# Substitutions in a minibinder against a DUF4440 protein

The target is a bacterial DUF4440 domain-containing protein.

Target sequence: MPASRRSVLAAAGAALTSFDVAATGTNETIAELIKLSEESNATLLRGDIEKYRALISFTDDFTIMAPFGGKPTHRAELTDERMSAMGRFFRNGTLKQEVIAAYGSSDMVVLALIERAHVEVGGLPPQPWALRVTLVYRREGSGWRLAHRHADPLVGSITLEQAAALANPI

Starting binder sequence: SMSIEEIRKIRKALNDPDDESREELLEIARTLAKEVVDDPEEYEETLKGKSKEDLILYAQFFFNRYLGNQ

Backbone model:
């Protein structure tokens, strides 16, 4: 009877359990932030800015690189009016989030996502709204705050000439 | 379609849209809407009365859509 295999795995399991307990908080935090990111973005796409603001918290040095191009937006530029405008821009949206990768430490979590939405944008009829997204969360005190969002449109392959044209900001 | 000069002007404005006046952003949004919206006349009513912050989002969205259509 291979009782030695079970005994070895049990002993290794105890050692891995001690190591796993130290690492478990990170994995549980990643799962919680994945859920939070989907819930908060879903509220924004519905146009529920009050619930969005209740679910999301930004670091003082937060930045966003929007899918439309332009200069990055900093935390101070997310005024009440800017947030209200975001809440008016999207309506009646639904979201399906796909996690490509998640990376975590005790104080940083990075999510690589695809966000697939169907939403009324800018007063237009509902349309697909798919983005490639990177989120950076940082632990601050007792909670986790969004430090960075980078998004761009989910696109198929383009030619090198097309890429060069887009990379020329003038 | 817009000329290369018009595209460059719009891109420059939308790279730093907080420096533009509301009226300049409204004109940009109107120009872009004519290129990408099915019923620009009806859509004009959507743009009227929009705040500067609304118009920044609308113009950036329409510009991205215009470029994707080229």
């Amino acid at each position: 009877m291979p009782a030695s295999r079970r005994s070895v795995l049990a002993a290794a399991g105890a050692a891995l359990t001690s190591f796993d307990v130290a690492a478990t908080g990170t994995n549980e935090t990643i799962a919680e932030l994945i859920k939070l990111s989907e819930e908060s973005n879903a509220t924004l796409l519905r146009g529920d800015i009050e619930k969005y603001r209740a679910l999301i918290s930004f670091t003082d040095d937060f930045t966003i690189m929007a899918p439309f191009g332009g200069k990055p937006t900093h935390r101070a530029e997310l005024t009440d009016e800017r947030m209200s405008a975001m809440g008016r821009f999207f309506r009646n949206g639904t979201l399906k989030q796909e996690v490509i990768a998640a990376y975590g430490s005790s104080d940083m979590v990075v999510l690589a996502l695809i966000e697939r939405a169907h939403v009324e944008v800018g007063g237009l009829p509902p349309q697909p709204w798919a983005l490639r997204v990177t989120l950076v969360y940082r632990r601050e005190g007792s909670g986790w705050r969004l430090a960075h969002r980078h998004a761009d449109p989910l696109v198929g392959s383009i030619t090198l000439e097309q890429a060069a044209a887009l990379a020329n900001p003038i | 379609s817009m000329s290369i000069e018009e595209i460059r002007k719009i891109r420059k404005a939308l790279n730093d849209p907080d420096d533009e006046s509301r009226e300049e952003l409204l004109e940009i949004a109107r120009t872009l809407a004519k290129e990408v919206v099915d019923d620009p006349e009806e859509y004009e009513e959507t743009l009227k009365g929009k705040s500067k912050e609304d118009l920044i989002l609308y113009a950036q969205f329409f510009f991205n859509r215009y470029l994707g259509n080229q």

All structures and effects of sequence changes described here are computed, not measured.

1. Variant L57F behaves as an improved binder in the prediction. L57, on binder helix 4, lies against target A85, M86 and F89; phenylalanine keeps these contacts and also reaches target R82. The larger ring probably covers this mostly nonpolar patch more fully. L57F enters the parent sequence, the best design so far, on which each new variant is built.

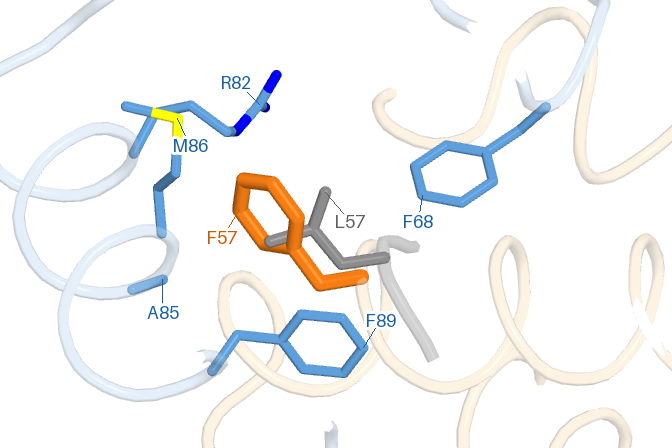
L57F beside target F68, R82, A85, M86 and F89, with the old side chain gray, the new one orange and target residues blue. These views use one predicted model apiece and draw its polar contacts as dashes; the text goes by what most predictions agree on, which may be fewer bonds.

2. Relative to the parent sequence, D54F makes the predicted interaction much weaker. D54, on binder helix 4, forms a salt bridge with target R88, and with phenylalanine there the binder can no longer be placed reliably. An uncharged ring cannot replace that charge pairing, which may explain the loss. D54 stays.

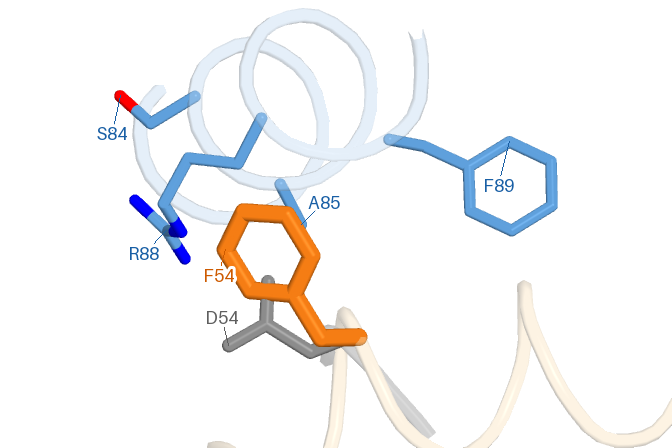
D54F laid onto the parent's pose, near target S84, A85, R88 and F89.

3. The R11F+F57V variant is predicted to bind less strongly than the parent sequence. On binder helix 1, position 11 trades target I170 for G70, L166 and P169. Binder V57 still touches target A85 and F89 but no longer reaches R82 or M86. Valine may underfill the patch, although its effect cannot be separated from that of R11F. Neither substitution is kept.

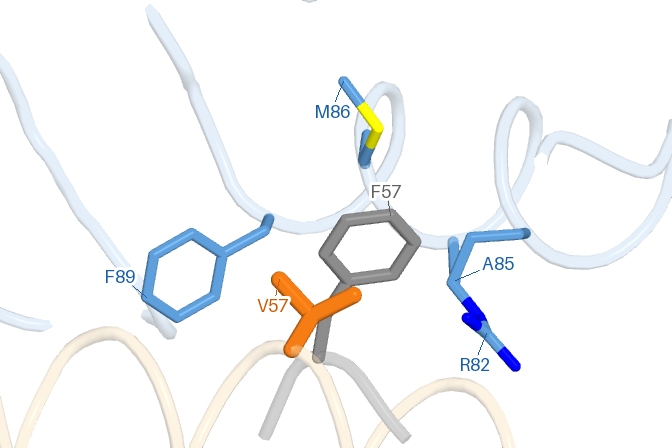
F57V with target R82, A85, M86 and F89.

4. R8M+R11W+E53N+F57E is expected to make a far looser binder, and no dependable complex emerges. In the parent, binder R8 and R11 lie by target I170, and binder E53 pairs with target R82. Asparagine removes the charge from that pair, while glutamate at 57 would bring a charge against target A85, M86 and F89. Either could be costly, and the whole set is dropped.

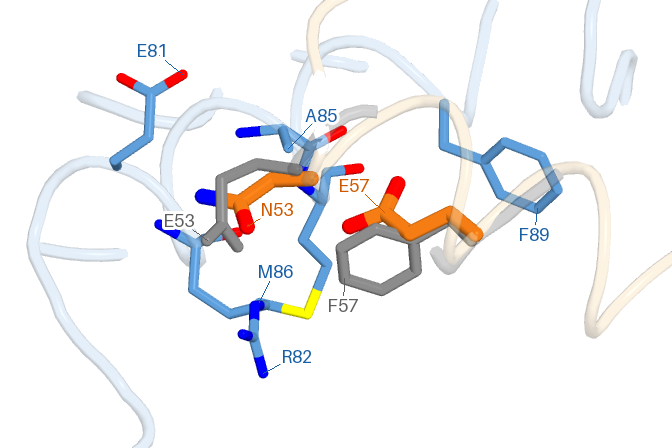
F57E and E53N laid onto the parent's pose, with target E81, R82, A85, M86 and F89.

5. The bottom line on R8H+Y58E is poorer predicted binding. Binder position 8 is peripheral, grazing target I170 before and N168 after. On helix 4, glutamate at 58 meets target F89 and G122 as tyrosine does, but a carboxylate is probably a poorer partner for the target's ring. Binder Y43 also loses its hydrogen bond to the backbone of target G122. The parent sequence stands.

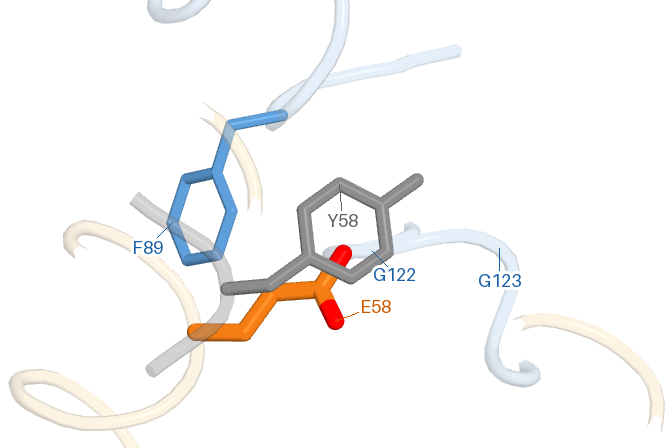
Y58E with target F89, G122 and G123.

6. Variant N15Y+D16Y behaves as a severely compromised binder in the prediction, with no trustworthy placement. In the parent, N15 on helix 1 hydrogen-bonds to the backbone of target K71, and D16 in the following loop forms a salt bridge with the same lysine. Losing the charge or crowding in adjacent rings could be responsible. Neither substitution is carried forward.

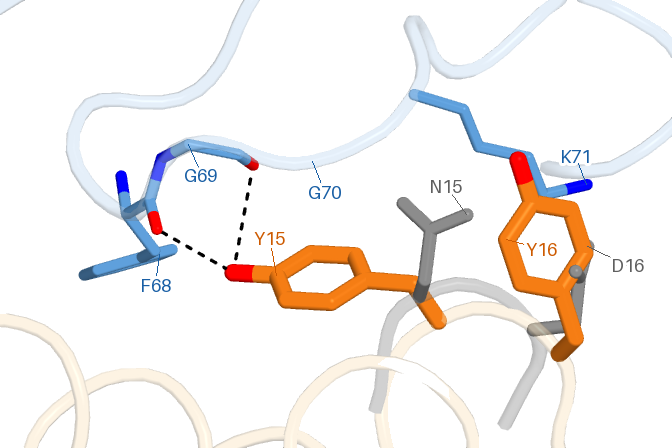
N15Y and D16Y with target F68, G69, G70 and K71.

7. Relative to the parent sequence, D54E+Y58F makes the modelled interaction much weaker and leaves the binder's position uncertain. Glutamate lengthens the acid that pairs with target R88, and phenylalanine removes the hydroxyl from the ring beside target F89 and G122. The contacts do not explain so large a loss from such conservative changes, though exact geometry may matter here. Both are discarded.

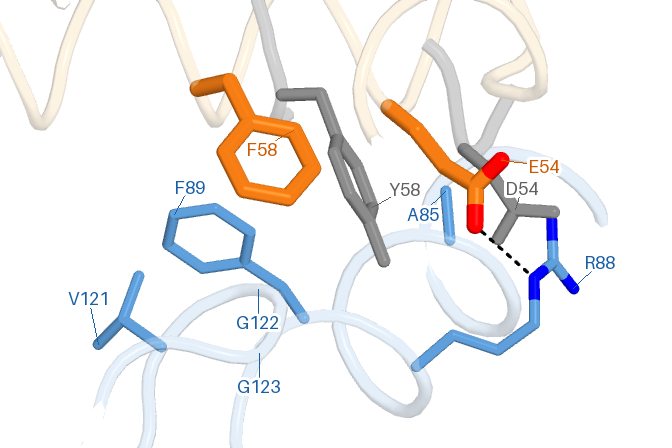
Y58F and D54E with target A85, R88, F89 and V121 to G123.

8. The R8A+F61I variant is predicted to bind far less strongly than the parent sequence, and yields no reliable complex. Binder R8 only brushes target I170, whereas F61, on helix 4, nestles among target F68, F89, V121, L124 and W129. Replacing that ring with a smaller, branched side chain is the likelier cause, though it is not tested alone. The parent is unchanged.

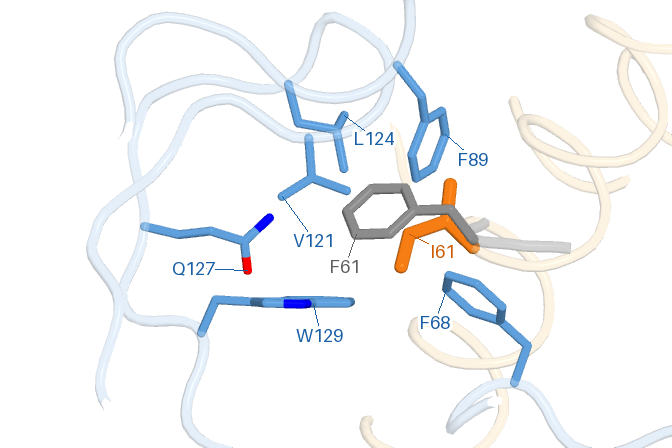
F61I with target F68, F89, V121, L124, Q127 and W129.

9. Y43M+E53D+F61G+R65K is expected to make a looser binder. On binder helix 3, M43 touches target G123 but lacks the tyrosine's hydrogen bond to G122, and binder G61 hardly reaches target F68 and F89. Binder D53 keeps the salt bridge to target R82, and K65 rests on target L124. The losses at 43 and 61 plausibly dominate, but the contacts do not show why this set fares less badly than the one containing F61I. It is not kept.

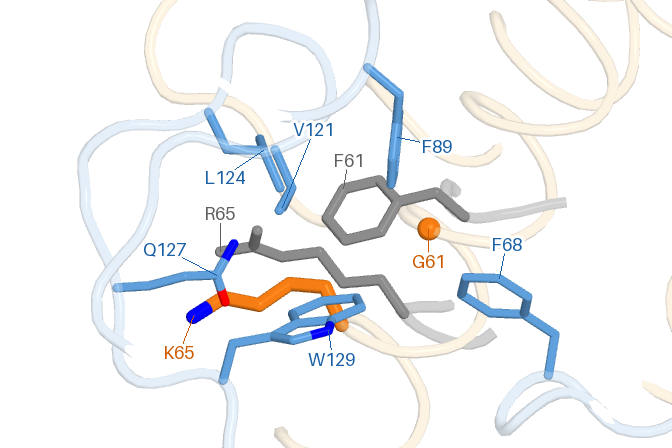
F61G and R65K with target F68, F89, V121, L124, Q127 and W129.

10. The bottom line on D18A+F57H is much poorer predicted binding, without a credible bound arrangement. Alanine removes the salt bridge from binder loop residue D18 to target R82, along with its close approach to negatively charged target E77. Histidine offers a more polar ring to target A85, M86 and F89, which may suit them poorly. Both substitutions are dropped.

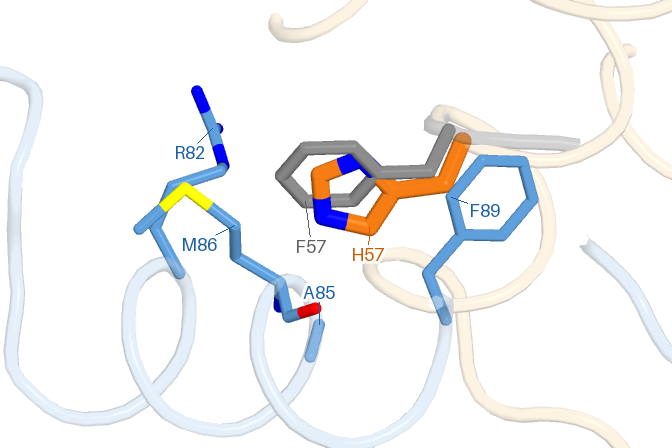
F57H laid onto the parent's pose, with target R82, A85, M86 and F89.

11. Variant D16Q+V37N+Y58K+F61E behaves as a badly compromised binder in the prediction, and its placement is unresolved. It removes the charge that pairs with target K71 and makes binder loop residue 37 polar beside target L124. It also puts charges in place of rings that lie against target F89. Burying charge is generally expensive, but no single cause can be picked out. The parent sequence stands.

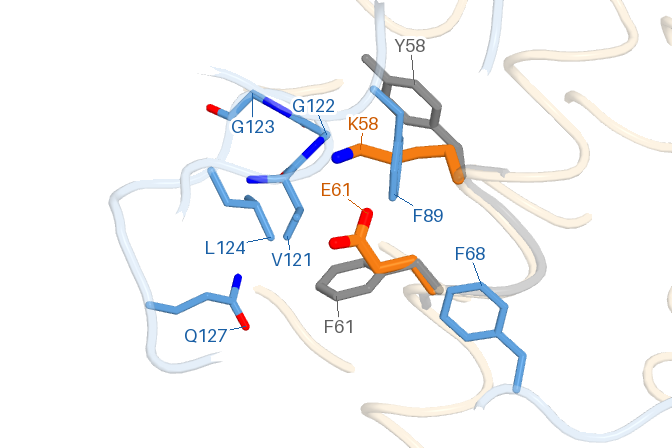
F61E and Y58K laid onto the parent's pose, with target F68, F89, V121 to L124 and Q127.

12. Relative to the parent sequence, S51T+E53D makes the predicted interaction stronger. Binder loop position 51 stays marginal, now skimming target E81 as well as R88. On helix 4, the shorter D53 preserves the packing against target E81 and R82 and the salt bridge to R82, although its charge comes close to that of E81. The contacts offer no clear reason for the gain. Both substitutions join the parent sequence.

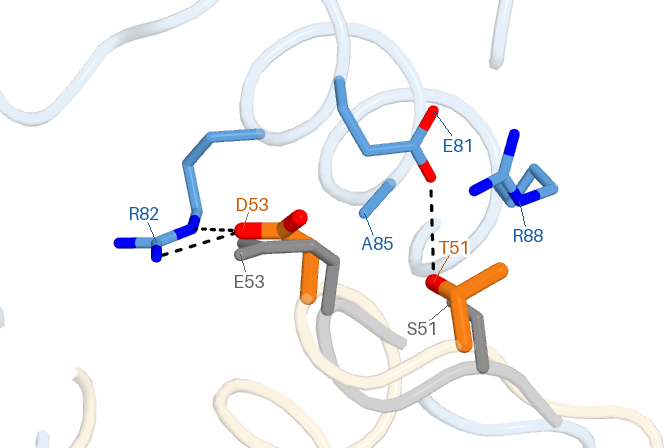
E53D and S51T with target E81, R82, A85 and R88.

13. The A13G+N15Y+D18N+R65K variant is predicted to bind more strongly than the parent sequence. Binder Y15 lies across target G70 as well as K71, with a hydrogen bond between its backbone and that of K71. Binder N18 gives up the salt bridge to target R82 but hydrogen-bonds to both E77 and R82, probably relieving repulsion from E77. Position 13 makes no lasting contact, 65 only grazes target Q127, and binder F61 loses target L124. All four substitutions are carried forward. Since N15Y is tolerated here, D16Y becomes the stronger suspect in variant 6.

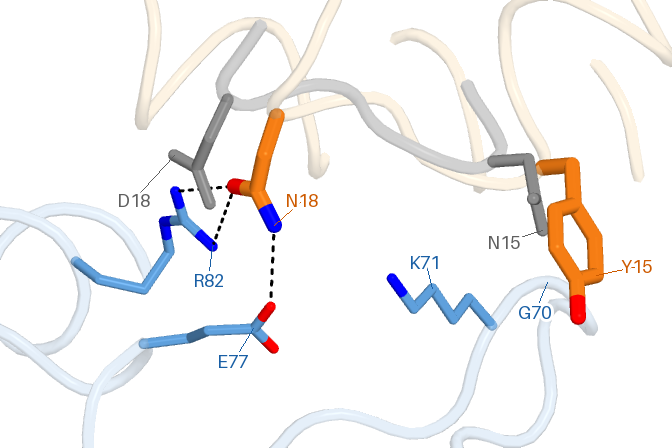
N15Y and D18N with target G70, K71, E77 and R82.

14. N18D+D53V is expected to make a looser binder. Binder D18 recovers its salt bridge with target R82 but again sits near the like charge of E77. Binder V53 touches target R82 and A85 and cannot form a salt bridge. These electrostatic costs seem to outweigh new packing by binder Y15, F61 and F62. The parent keeps N18 and D53.

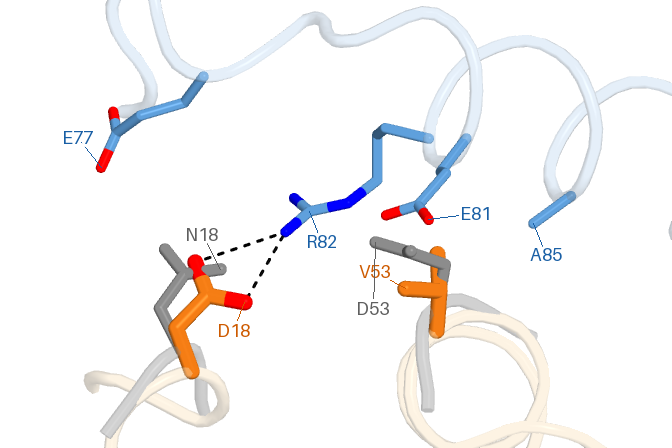
D53V and N18D with target E77, E81, R82 and A85.

15. The bottom line on I56Y+F57K+F61W+K65N is far poorer predicted binding, with no convincing complex. All lie on binder helix 4, where I56 and K65 make only glancing contact with target R82 and Q127, respectively. Lysine at 57 would put a positive charge on a nonpolar patch next to target R82, and tryptophan at 61 may be too bulky between target F68, F89 and W129. None is retained.

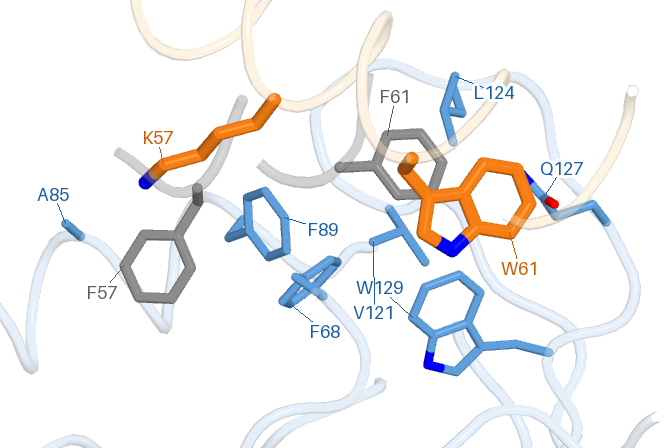
F61W and F57K with target F68, A85, F89, V121, L124, Q127 and W129.

16. Variant Y15F+Q60G behaves as a greatly compromised binder in the prediction. Binder F15 loses target G70 and the backbone hydrogen bond to K71, which it now scarcely reaches, and binder D16 loses its salt bridge to that lysine. On helix 4, glycine gives up most of Q60's contact with target F68. New hydrogen bonds from binder R11 and N64 to the target backbone at F68 and P67 suggest a shift that fails to compensate. The parent is unchanged.

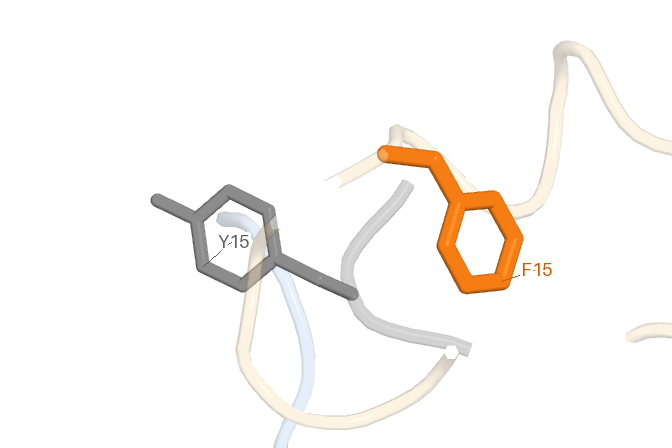
Y15F, with the parent binder laid onto the variant's pose and no target residue near enough to draw.

17. Relative to the parent sequence, L14A+F57W makes the modelled interaction much weaker. Alanine on binder helix 1 loses a faint contact with target G70, and binder W57 gains target F68 while losing R82. Binder Y15 also comes away from target G70 and K71. An oversized ring or the shortened side chain at 14 could be displacing helix 1. Neither substitution is kept.

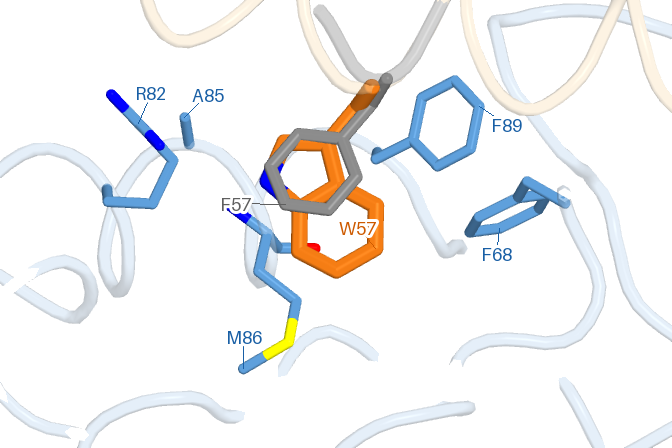
F57W with target F68, R82, A85, M86 and F89.

18. The V37A+N64M variant is predicted to bind more strongly than the parent sequence. Binder position 37 just brushes target L124 either way. On helix 4, N64 makes only light contact with target P67 and F68, whereas methionine settles against both and extends to W129 and P153. Its flexible, nonpolar chain probably suits this ring-lined surface, though V37A may contribute. Binder Y43 adds a hydrogen bond to the backbone of target G123, binder F61 exchanges target V121 for F90, and binder F62 gains target G122. Both substitutions enter the parent sequence.

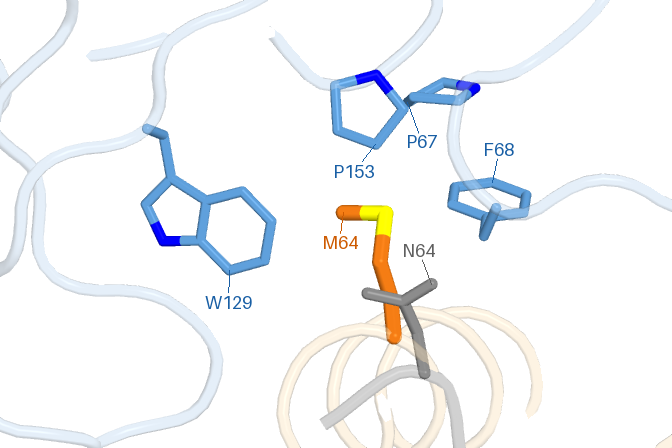
N64M with target P67, F68, W129 and P153.

19. G13A+N18D+Y43M+D53E is expected to make a far looser binder, whose position on the target cannot be trusted. Methionine cannot reproduce binder Y43's hydrogen bonds to the backbone of target G122, G123 and L124. The other substitutions restore starting residues, including the acid near target E77 and the longer acid by target R82. Several costs may add up, and the set is dropped.

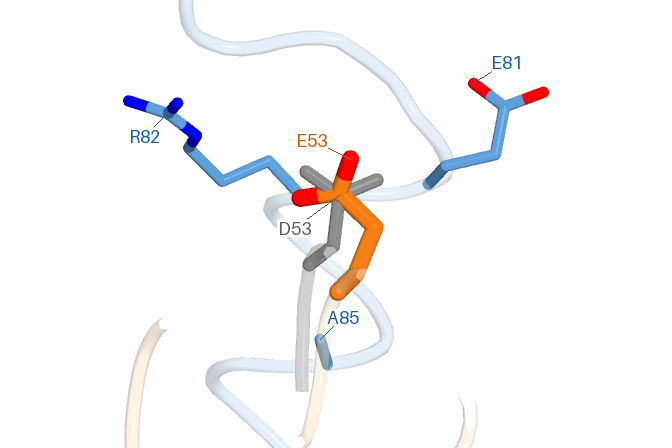
D53E with target E81, R82 and A85.

The best design overall is variant 18, which carries A13G+N15Y+D18N+V37A+S51T+E53D+L57F+N64M+R65K. It is predicted to bind far better than the starting design, and its interface is modelled with confidence.

Final binder sequence: SMSIEEIRKIRKGLYDPNDESREELLEIARTLAKEVADDPEEYEETLKGKTKDDLIFYAQFFFMKYLGNQ

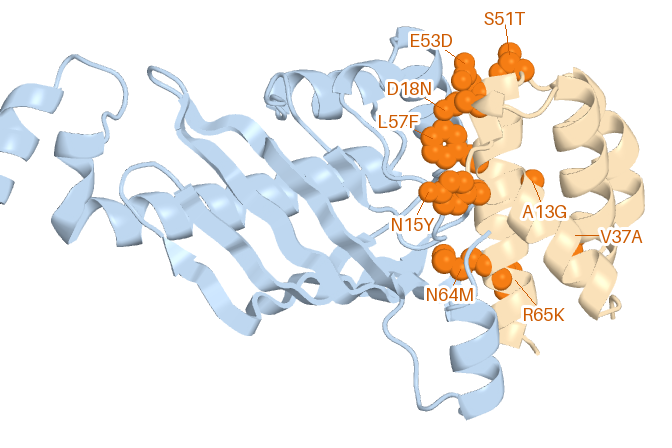
The final complex, with the target pale blue, the binder pale orange and side chains that differ from the start as orange spheres.

The predictions favor a binder whose helix 4 presents a well-fitted nonpolar face. Phenylalanine at 57 covers target A85, M86 and F89, and is the only gain traced to a single substitution. Alongside it, the favored design has tyrosine at 58 against target F89 and G122, glutamine at 60 on target F68, phenylalanine at 61 among the target's aromatic rings, and methionine at 64 reaching target W129 and P153.

Around that core, they favor short acids at binder 53 and 54 for target R82 and R88, an acid at 16 for target K71, and a neutral amide at 18 between target E77 and R82. Tyrosines at binder 15 and 43 engage the target loops around G70 and G122. Although most of the evidence comes from combined substitutions, the predictions argue against charges at 57, 58 or 61, against side chains smaller or larger than phenylalanine at 57 or 61, and against trading the acids at 16, 53 or 54 for hydrophobic side chains.